The target is a bacterial EVE domain-containing protein.

Target sequence: MAHWLVKSEPDAFSWQQQVENGVEPWTGVRNAQAANHLRSMAVGDRAFFYHSNVGKEIVGVVEVARTAYPDPTDETGRWVCVDVRAVGPMPQPVTLATIKATPELAEIGLVRQSRLSVMPISDEHWRLLCKMGGWKKP

Starting binder: PPPRPRGFRNREYRRYEYLKDNGLVARYDALSEAAQQEFDNRMDELLDDGDEEAILRYIRRFFARF

Here is the predicted structure of the unmutated complex.
């Protein structure tokens, strides 16, 4: 099982909407590195759902339900999406400010590659962020 | 009208749309990683301001140098 983080602006698509929809195609990724990360995902992989721009916090966990396929919102054929399903909310949202204040997370892509909307999370960082957020599942 | 794309959930989607609308995707892809970071960082600031004319002026000036 690999671990990831995916970003969404809540005004565009919120965690609440993800929960209501259940399974949702993660469309609209338009960065080559982010798209390559999507292509690397496997069914059962887990990702933090991060509210970007407004909120700036990890609010939930999703699970990859379908591996990369052509993004239906893209007419060029260049871009891919995956399907993700809501697993559950973070009992305590983990803010970007708290992450930046945590030395063990200094190298996390959320801080170092702030422009990237899909990124891998190491097992060590995943465990620490789960502890910070009160997440008891894998 | 087609449904609103869900990809606009972050700034990378919005930056890409400006590049695409101005025919600059291939030019951006050919930039060094450092030049891409410079462009993306400045675009995110300008997107926060919401001044369309400033955004387009920056894009034209940036790519005129490359």
């Amino acid at each position: 099982m690999a671990h990831w983080l995916v970003k969404s602006e809540p005004d565009a698509f919120s965690w609440q909407q993800q929960v209501e929809n259940g399974v949702e195609p993660w469309t609209g990724v338009r960065n080559a590195q982010a798209a390559n990360h999507l292509r690397s995902m496997a069914v059962g992989d887990r990702a933090f759902f991060y509210h970007s721009n407004v909120g700036k916090e990890i609010v939930g966990v999703v699970e990859v339900a379908r591996t990369a396929y052509p993004d239906p919102t893209d007419e060029t054929g260049r871009w891919v999406c995956v399907d993700v399903r809501a697993v559950g909310p973070m009992p305590q949202p983990v803010t970007l400010a708290t992450i930046k204040a945590t030395p063990e997370l200094a190298e996390i892509g959320l801080v170092r590659q702030s422009r990237l909307s899909v990124m891998p999370i190491s097992d060590e960082h995943w465990r620490l962020l789960c502890k910070m957020g009160g997440w008891k599942k894998p | 009208p087609p449904p609103r794309p869900r990809g606009f959930r972050n700034r990378e989607y919005r930056r890409y749309e400006y590049l695409k609308d101005n025919g600059l995707v291939a030019r951006y892809d050919a930039l060094s990683e450092a030049a891409q970071q410079e462009f993306d960082n400045r675009m995110d600031e300008l997107l926060d301001d919401g001044d369309e004319e400033a955004i387009l002026r920056y894009i034209r000036r940036f790519f005129a140098r490359f």

All structures and binding changes described here are computational predictions, not measurements.

## Step 1: R4K+D29E

The predicted verdict on R4K+D29E is inconsequential. In the binder's second helix, Asp29 forms a salt bridge with target Arg78, and the longer glutamate keeps it. In the opening loop, binder Arg4 has no lasting partner, and lysine only brushes target Thr73. Both replacements conserve charge, which probably explains why so little changes. The starting design remains the reference, the best design so far and the base for the next step.

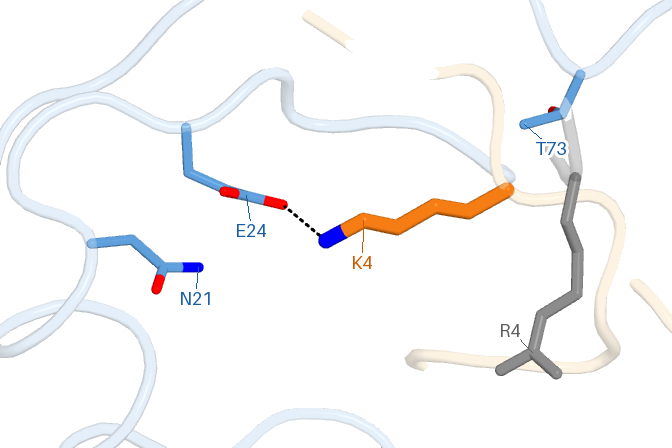
R4K near target Asn21, Glu24 and Thr73, with the old binder laid onto the new pose, the old side chain in gray, the new one in orange and target residues in blue. These views use one predicted model apiece and draw its polar contacts as dashes; the description keeps to bonds found in a majority of the models.

## Step 2: G7R+E12N

Given G7R+E12N, the variant is expected to fall far short of the reference in binding the target. Binder Glu12, in the first helix, hydrogen bonds to target Ser117 and to the backbone of Arg30 and Asn31, while Gly7 in the binder loop grazes target Thr27 and Gly28.

The variant cannot be placed reliably, so its contacts are unknown. Asparagine may lack the reach and charge for those bonds, or arginine may crowd the loop. This pair cannot separate the two possibilities.

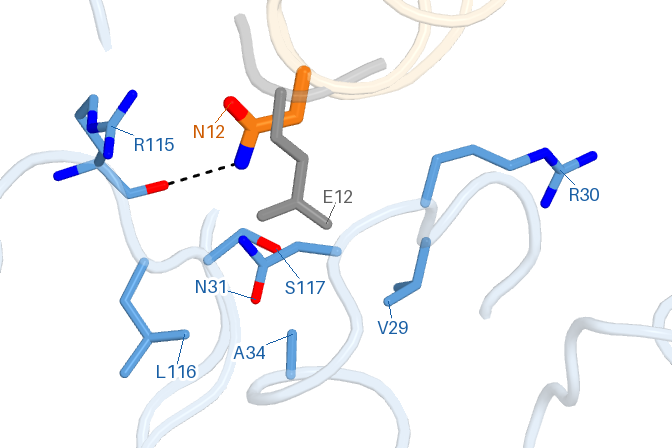
E12N, shown with target Arg30, Asn31 and Ser117.

## Step 3: E12L

For the E12L variant, the predicted affinity declines sharply. Again no trustworthy pose emerges, but this time a single replacement is responsible. Leucine's side chain cannot hydrogen bond to the target backbone or to target Ser117, which suggests that the polar network around binder Glu12 anchors the complex. Glutamate stays.

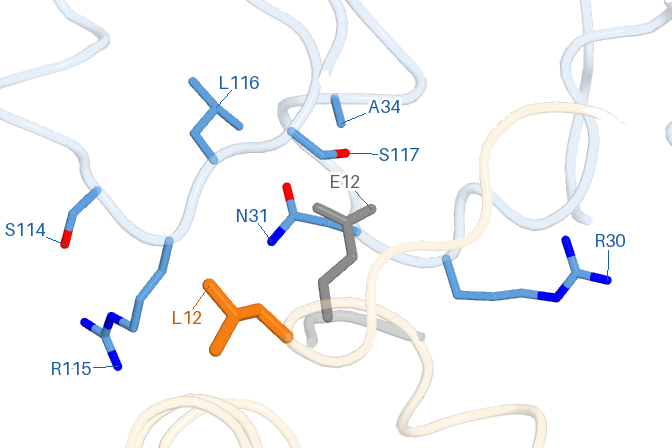
E12L among target Arg30, Asn31, Arg115 and Ser117.

## Step 4: D29Y+D48Y

The computed effect of D29Y+D48Y on binding is negative. Binder position 29 gives up its salt bridge with target Arg78, and the tyrosine instead rests against target Trp79 and hydrogen bonds to the backbone of target Arg30. In the third helix, binder Asp48 only skims target Asn53, and its replacement finds no consistent partner. The new contacts may not repay the lost charge pair, though either replacement could be at fault. Both are dropped.

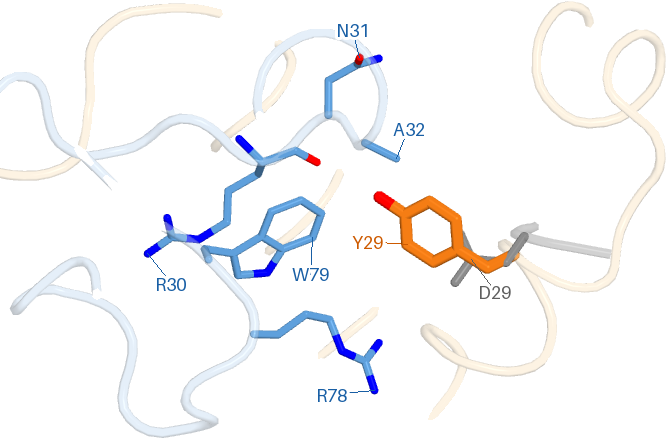
D29Y beside target Arg30, Arg78 and Trp79.

## Step 5: Q37F

Modelling Q37F returns a verdict of inconsequential. Binder Gln37, in the third helix, makes glancing contact with target Arg115. Phenylalanine lies against that arginine, as aromatic rings often do, but binder Glu12 stops packing against target Asn31. The gain and loss may offset each other, and the reference is unchanged.

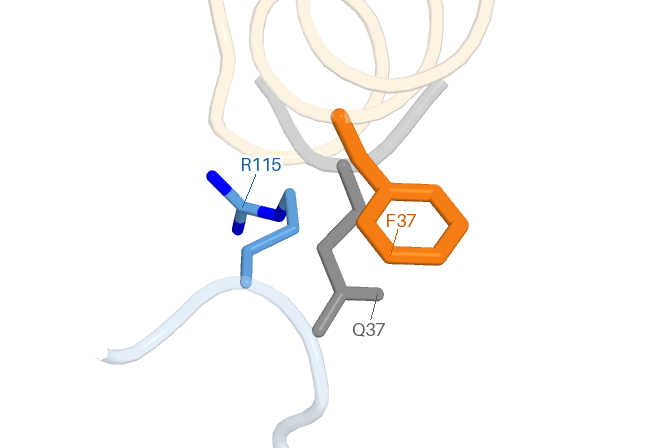
Q37F next to target Arg115.

## Step 6: Y16F

With Y16F, binding is expected to fall short of the reference. Binder Tyr16, in the first helix, packs against target Arg30 and Trp79 and also hydrogen bonds to the tryptophan. Phenylalanine preserves the packing but has no hydroxyl to make the bond. Since that group is the only chemical difference, the bond is the likely reason tyrosine does better, and Tyr16 is retained.

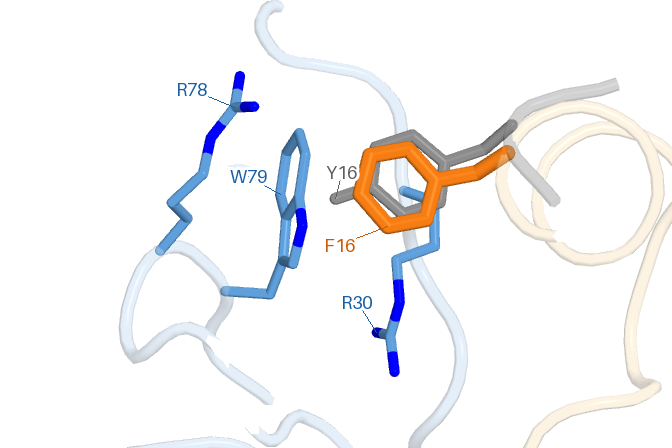
Y16F with target Arg30, Arg78 and Trp79.

## Step 7: R6E+F8Y

For the R6E+F8Y variant, the modelled affinity improves. Both positions lie in the binder's opening loop. Phe8 hardly reaches target Ala12, whereas tyrosine packs against target Glu9 and Ala12 and hydrogen bonds to the glutamate. Binder position 6 trades a salt bridge with target Glu24 for a light touch on target Thr73.

Elsewhere, binder Asn10 settles against target Lys7, binder Glu12 loses its packing with target Asn31, and binder Arg15 no longer sits close to the like charge of target Arg115. The tyrosine's bond and the eased repulsion are plausible contributors, but neither replacement can take the credit alone. The pair becomes part of the reference.

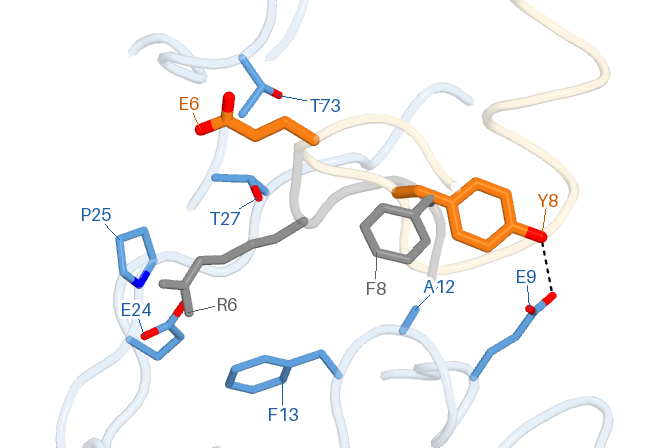
R6E+F8Y, with target Glu9, Ala12, Glu24 and Thr73.

## Step 8: R11H

The predicted effect of R11H on binding is neutral. Binder Arg11, at the start of the first helix, hydrogen bonds to target Asn53. Histidine loses that bond and only grazes target Glu9, so the link to Asn53 appears dispensable here. The reference keeps arginine.

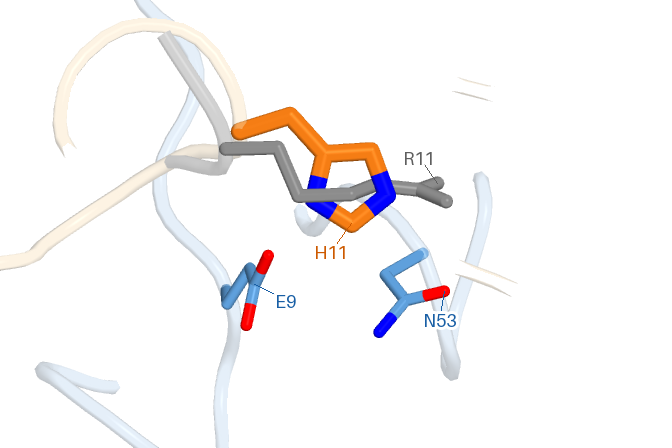
R11H near target Glu9 and Asn53.

## Step 9: Y8L+N10L

The computed verdict on Y8L+N10L is detrimental. Leucine at binder position 8 loses the tyrosine's bond and packing with target Glu9, leaving faint contact with target Ala12. Further along the loop, binder Asn10 hydrogen bonds to target Ser52 and the backbone of target Lys7. Leucine there offers only packing, against target Lys7, Gly28, Val29 and Ser117.

Binder Arg9 also loses a bond to the backbone of target Pro25. Extra packing seems a poor exchange for hydrogen bonds in this loop, though the cost cannot be divided between the leucines. Neither is kept.

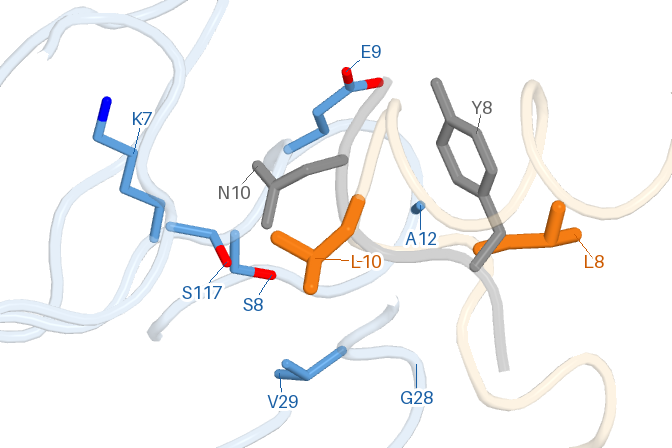
Y8L+N10L among target Lys7, Glu9, Ala12, Val29 and Ser117.

## Step 10: Y13H

Given Y13H, the variant is expected to surpass the reference by a wide margin. Binder Tyr13, in the first helix, lies against target Gly28 and Arg30. Histidine keeps both contacts and adds a hydrogen bond to the Gly28 backbone, probably because its compact ring puts a nitrogen where tyrosine has only carbon.

The binder loop adjusts too. Its Arg4 gains a bond to the backbone of target Asp11, and its Gly7 backbone bonds to target Thr27, while its Arg9 and Asn10 lose bonds to the target's Thr27 backbone and Ser52, respectively. His13 joins the reference.

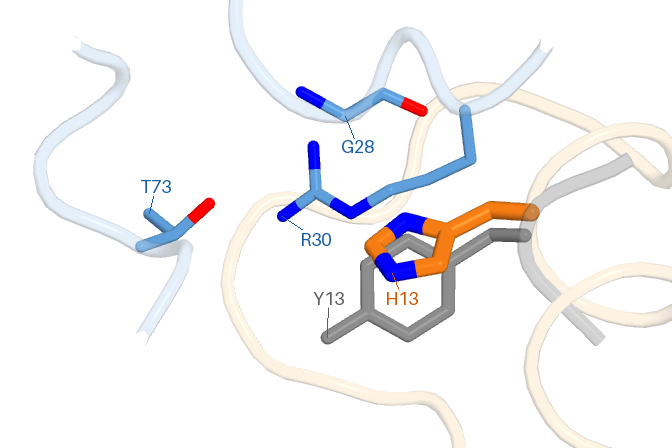
Y13H beside target Gly28, Arg30 and Thr73.

## Step 11: R27E

For the R27E variant, the computed affinity holds steady. Binder position 27, in the second helix, makes no sustained contact with the target as either residue, which is presumably why even a charge reversal is tolerated. The replacement is not carried forward.

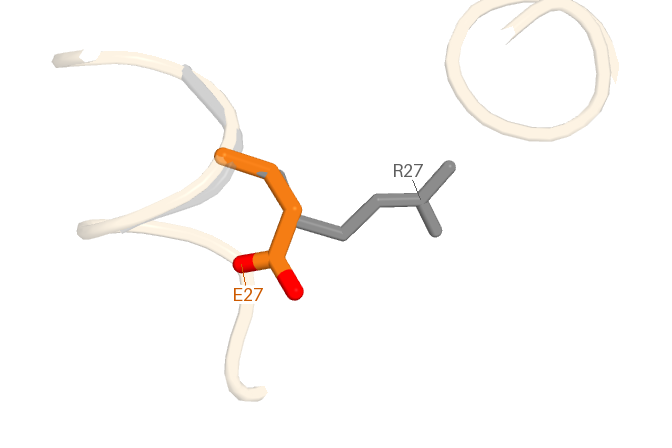
R27E, with no target residue close enough to be drawn.

## Step 12: E6S+R9F

The modelled effect of E6S+R9F on binding is strongly negative. Binder Arg9 nestles against target Ser8, Phe13 and Trp26 and pairs its backbone with that of target Glu9. Phenylalanine lands elsewhere, on target Lys7, Ser52 and Ser117, while binder position 6 leaves target Thr73 and, as serine, occupies the vacated patch.

Binder Arg4, Gly7 and Tyr8 all lose hydrogen bonds. The loop appears to have slipped out of register, a reminder that an aromatic replacement need not end up beside the target's aromatics. The reference stands.

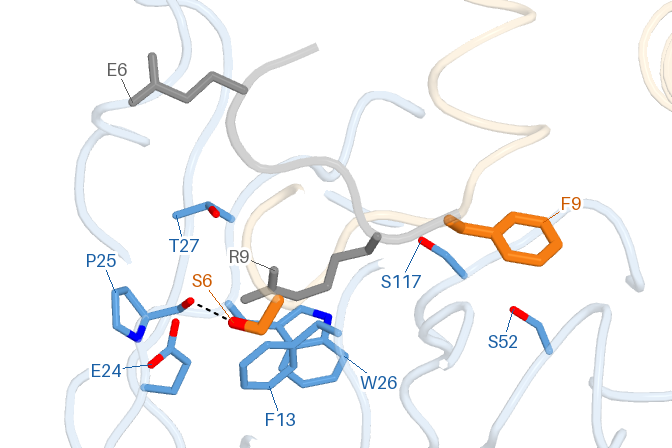
E6S+R9F with target Phe13, Trp26, Thr27, Ser52 and Ser117.

## Step 13: R11S+E53A

R11S+E53A comes out as detrimental in the prediction. Serine at binder position 11 keeps the backbone bond to target Glu9 but loses the bond to target Asn53. The binder's own position 53, in the fourth helix, has no stable target contact before or after. Histidine shed the same Asn53 bond without penalty in step 8, so the contacts do not fully explain this result. Both replacements are set aside.

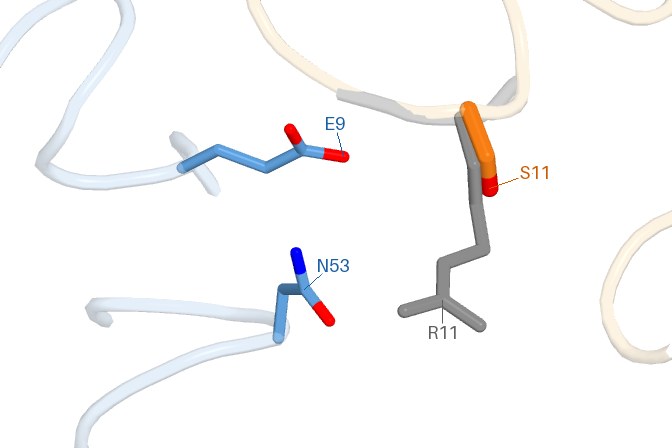
R11S near target Glu9 and Asn53.

## Step 14: Y16M

With Y16M, the variant is expected to bind far more weakly than the reference. No dependable pose is available, so the explanation rests on what is removed. Flexible methionine lacks both the flat ring that binder Tyr16 sets against target Arg30 and Trp79 and the hydroxyl that bonds to Trp79. The penalty is larger than for phenylalanine in step 6, suggesting that the ring matters too. Tyrosine stays.

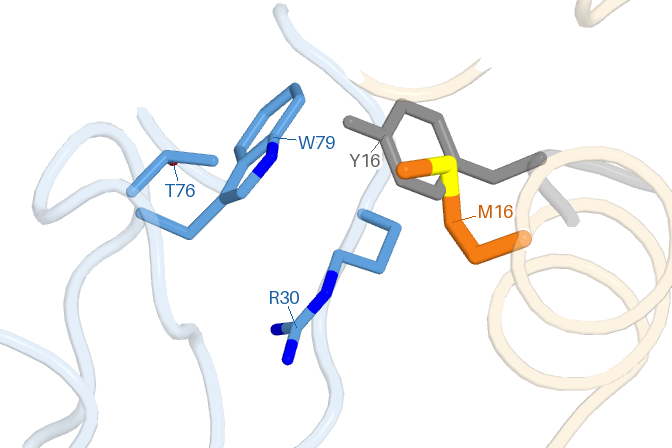
Y16M with target Arg30, Thr76 and Trp79.

## Step 15: R9K

For the R9K variant, the predicted affinity improves. Lysine preserves the binder loop's packing against target Ser8, Phe13 and Trp26, along with the backbone pairing to target Glu9. Where arginine bonds to the backbone of target Pro25, lysine bonds to both the backbone and side chain of target Thr27. Its hydrocarbon stem seems to suit the aromatic patch while its smaller charged tip fits the nearby polar groups better. Lys9 enters the reference.

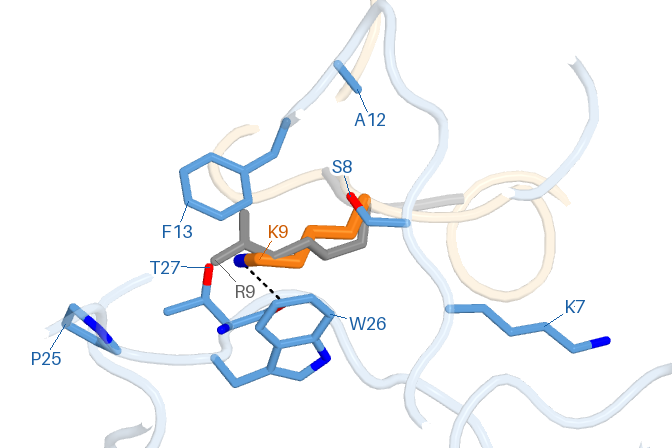
R9K among target Ser8, Phe13, Pro25, Trp26 and Thr27.

## Step 16: R11H

On the updated reference, the computed effect of R11H is neutral. Binder position 11 keeps its backbone bond to target Glu9 and swaps the bond to target Asn53 for another to Glu9. Binder Gly7 loses its bond to target Thr27. These shifts apparently balance, and Arg11 remains.

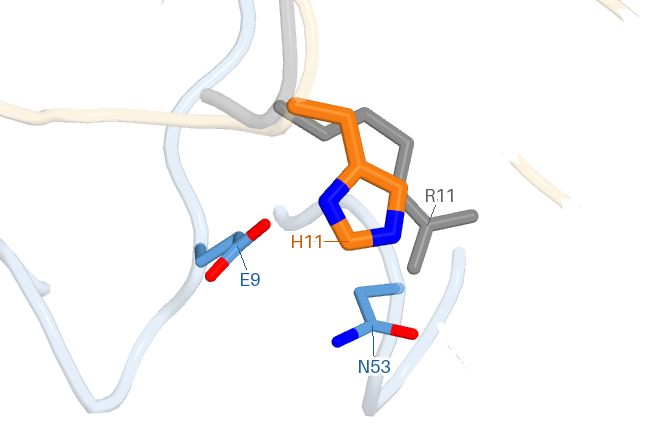
R11H alongside target Glu9 and Asn53.

## Step 17: Y16M

With binder Lys9 in place, the predicted verdict on Y16M is strongly detrimental. This time there is a pose to inspect: methionine still leans on target Arg30 but loses both the packing and the hydrogen bond with target Trp79.

The binder loop also rearranges. Its Lys9 gains a salt bridge with target Glu24, but its Arg4, Glu6 and Tyr8 lose contacts with target Asp11, Thr73 and Glu9, respectively. The gains do not appear to cover the losses, and the replacement is dropped.

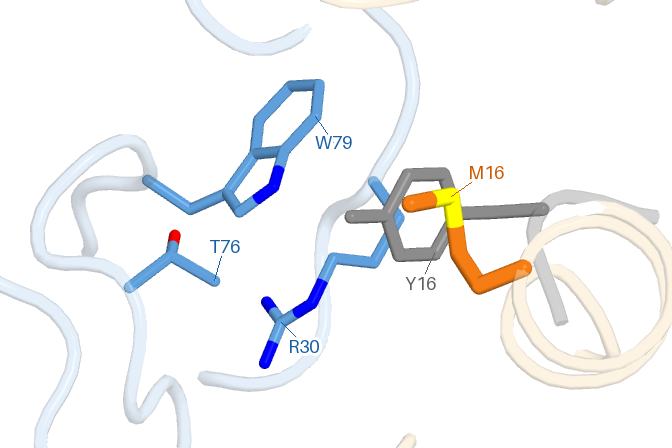
Y16M beside target Arg30, Thr76 and Trp79.

## Step 18: R11H+Y16M

Given R11H+Y16M, binding is expected to fall well short of the reference. Binder Met16 again contacts target Arg30 without engaging Trp79. Binder His11 merely brushes target Glu9, losing arginine's hydrogen bonds, and binder His13 loses its bond to the backbone of target Gly28. On this same reference R11H alone is neutral and Y16M alone is very costly, so methionine is the likely cause. Neither is adopted.

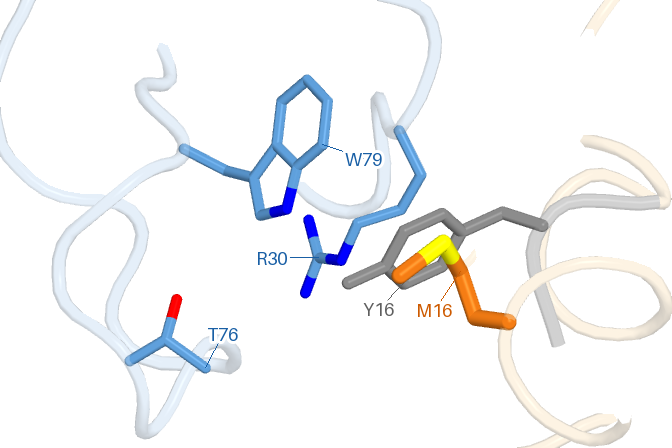
Y16M, shown against target Arg30, Thr76 and Trp79.

## Step 19: G7N+K9S

For the G7N+K9S variant, the modelled affinity declines steeply. The binder cannot be positioned with any certainty, leaving the new contacts unknown. Serine is probably too short to cover target Phe13 and Trp26 as binder Lys9 does. Asparagine may also disturb the loop shape that lets binder Gly7 bond to target Thr27. Either or both could be responsible, and the reference is unchanged.

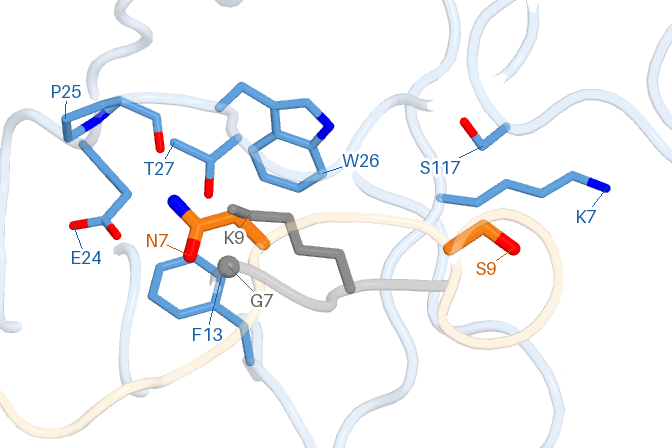
G7N+K9S laid onto the earlier design's pose, near target Phe13, Trp26 and Thr27.

## What this target wants

The best design carries R6E+F8Y+R9K+Y13H and is predicted to bind far better than the starting binder, with a confidently modelled interface.

Final binder: PPPRPEGYKNREHRRYEYLKDNGLVARYDALSEAAQQEFDNRMDELLDDGDEEAILRYIRRFFARF

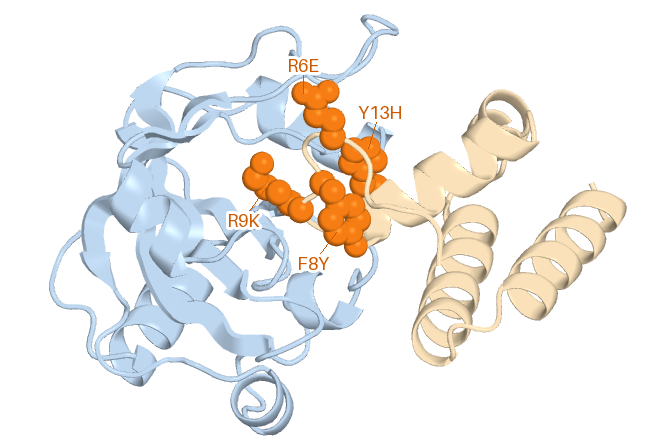
The whole final complex, with the target in pale blue, the binder in pale orange and the side chains that differ from the start as orange spheres.

The predictions favor side chains that pack and hydrogen bond at once. In the binder's first helix, that means glutamate at 12 for the target's Arg30, Asn31 and Ser117, histidine at 13 for its Gly28 backbone, and tyrosine at 16 for its Arg30 and Trp79.

In the binder loop, they favor lysine at 9, lying across target Phe13 and Trp26 and bonding to Thr27. Binder Tyr8, facing target Glu9, is favored together with Glu6. Binder Gly7 and Asn10 also look worth keeping, though they are only changed in pairs. Further out, acidic binder residues at 29 and 40 pair with target Arg78 and Arg115, with the role of position 40 untested.

There is some freedom at binder positions 4, 27 and 37, and histidine is tolerated at 11. The predictions argue against removing the carboxylate at 12, the ring or hydroxyl at 16, or the long, positively charged side chain at 9, and against trading the loop's hydrogen bonds for hydrophobic bulk.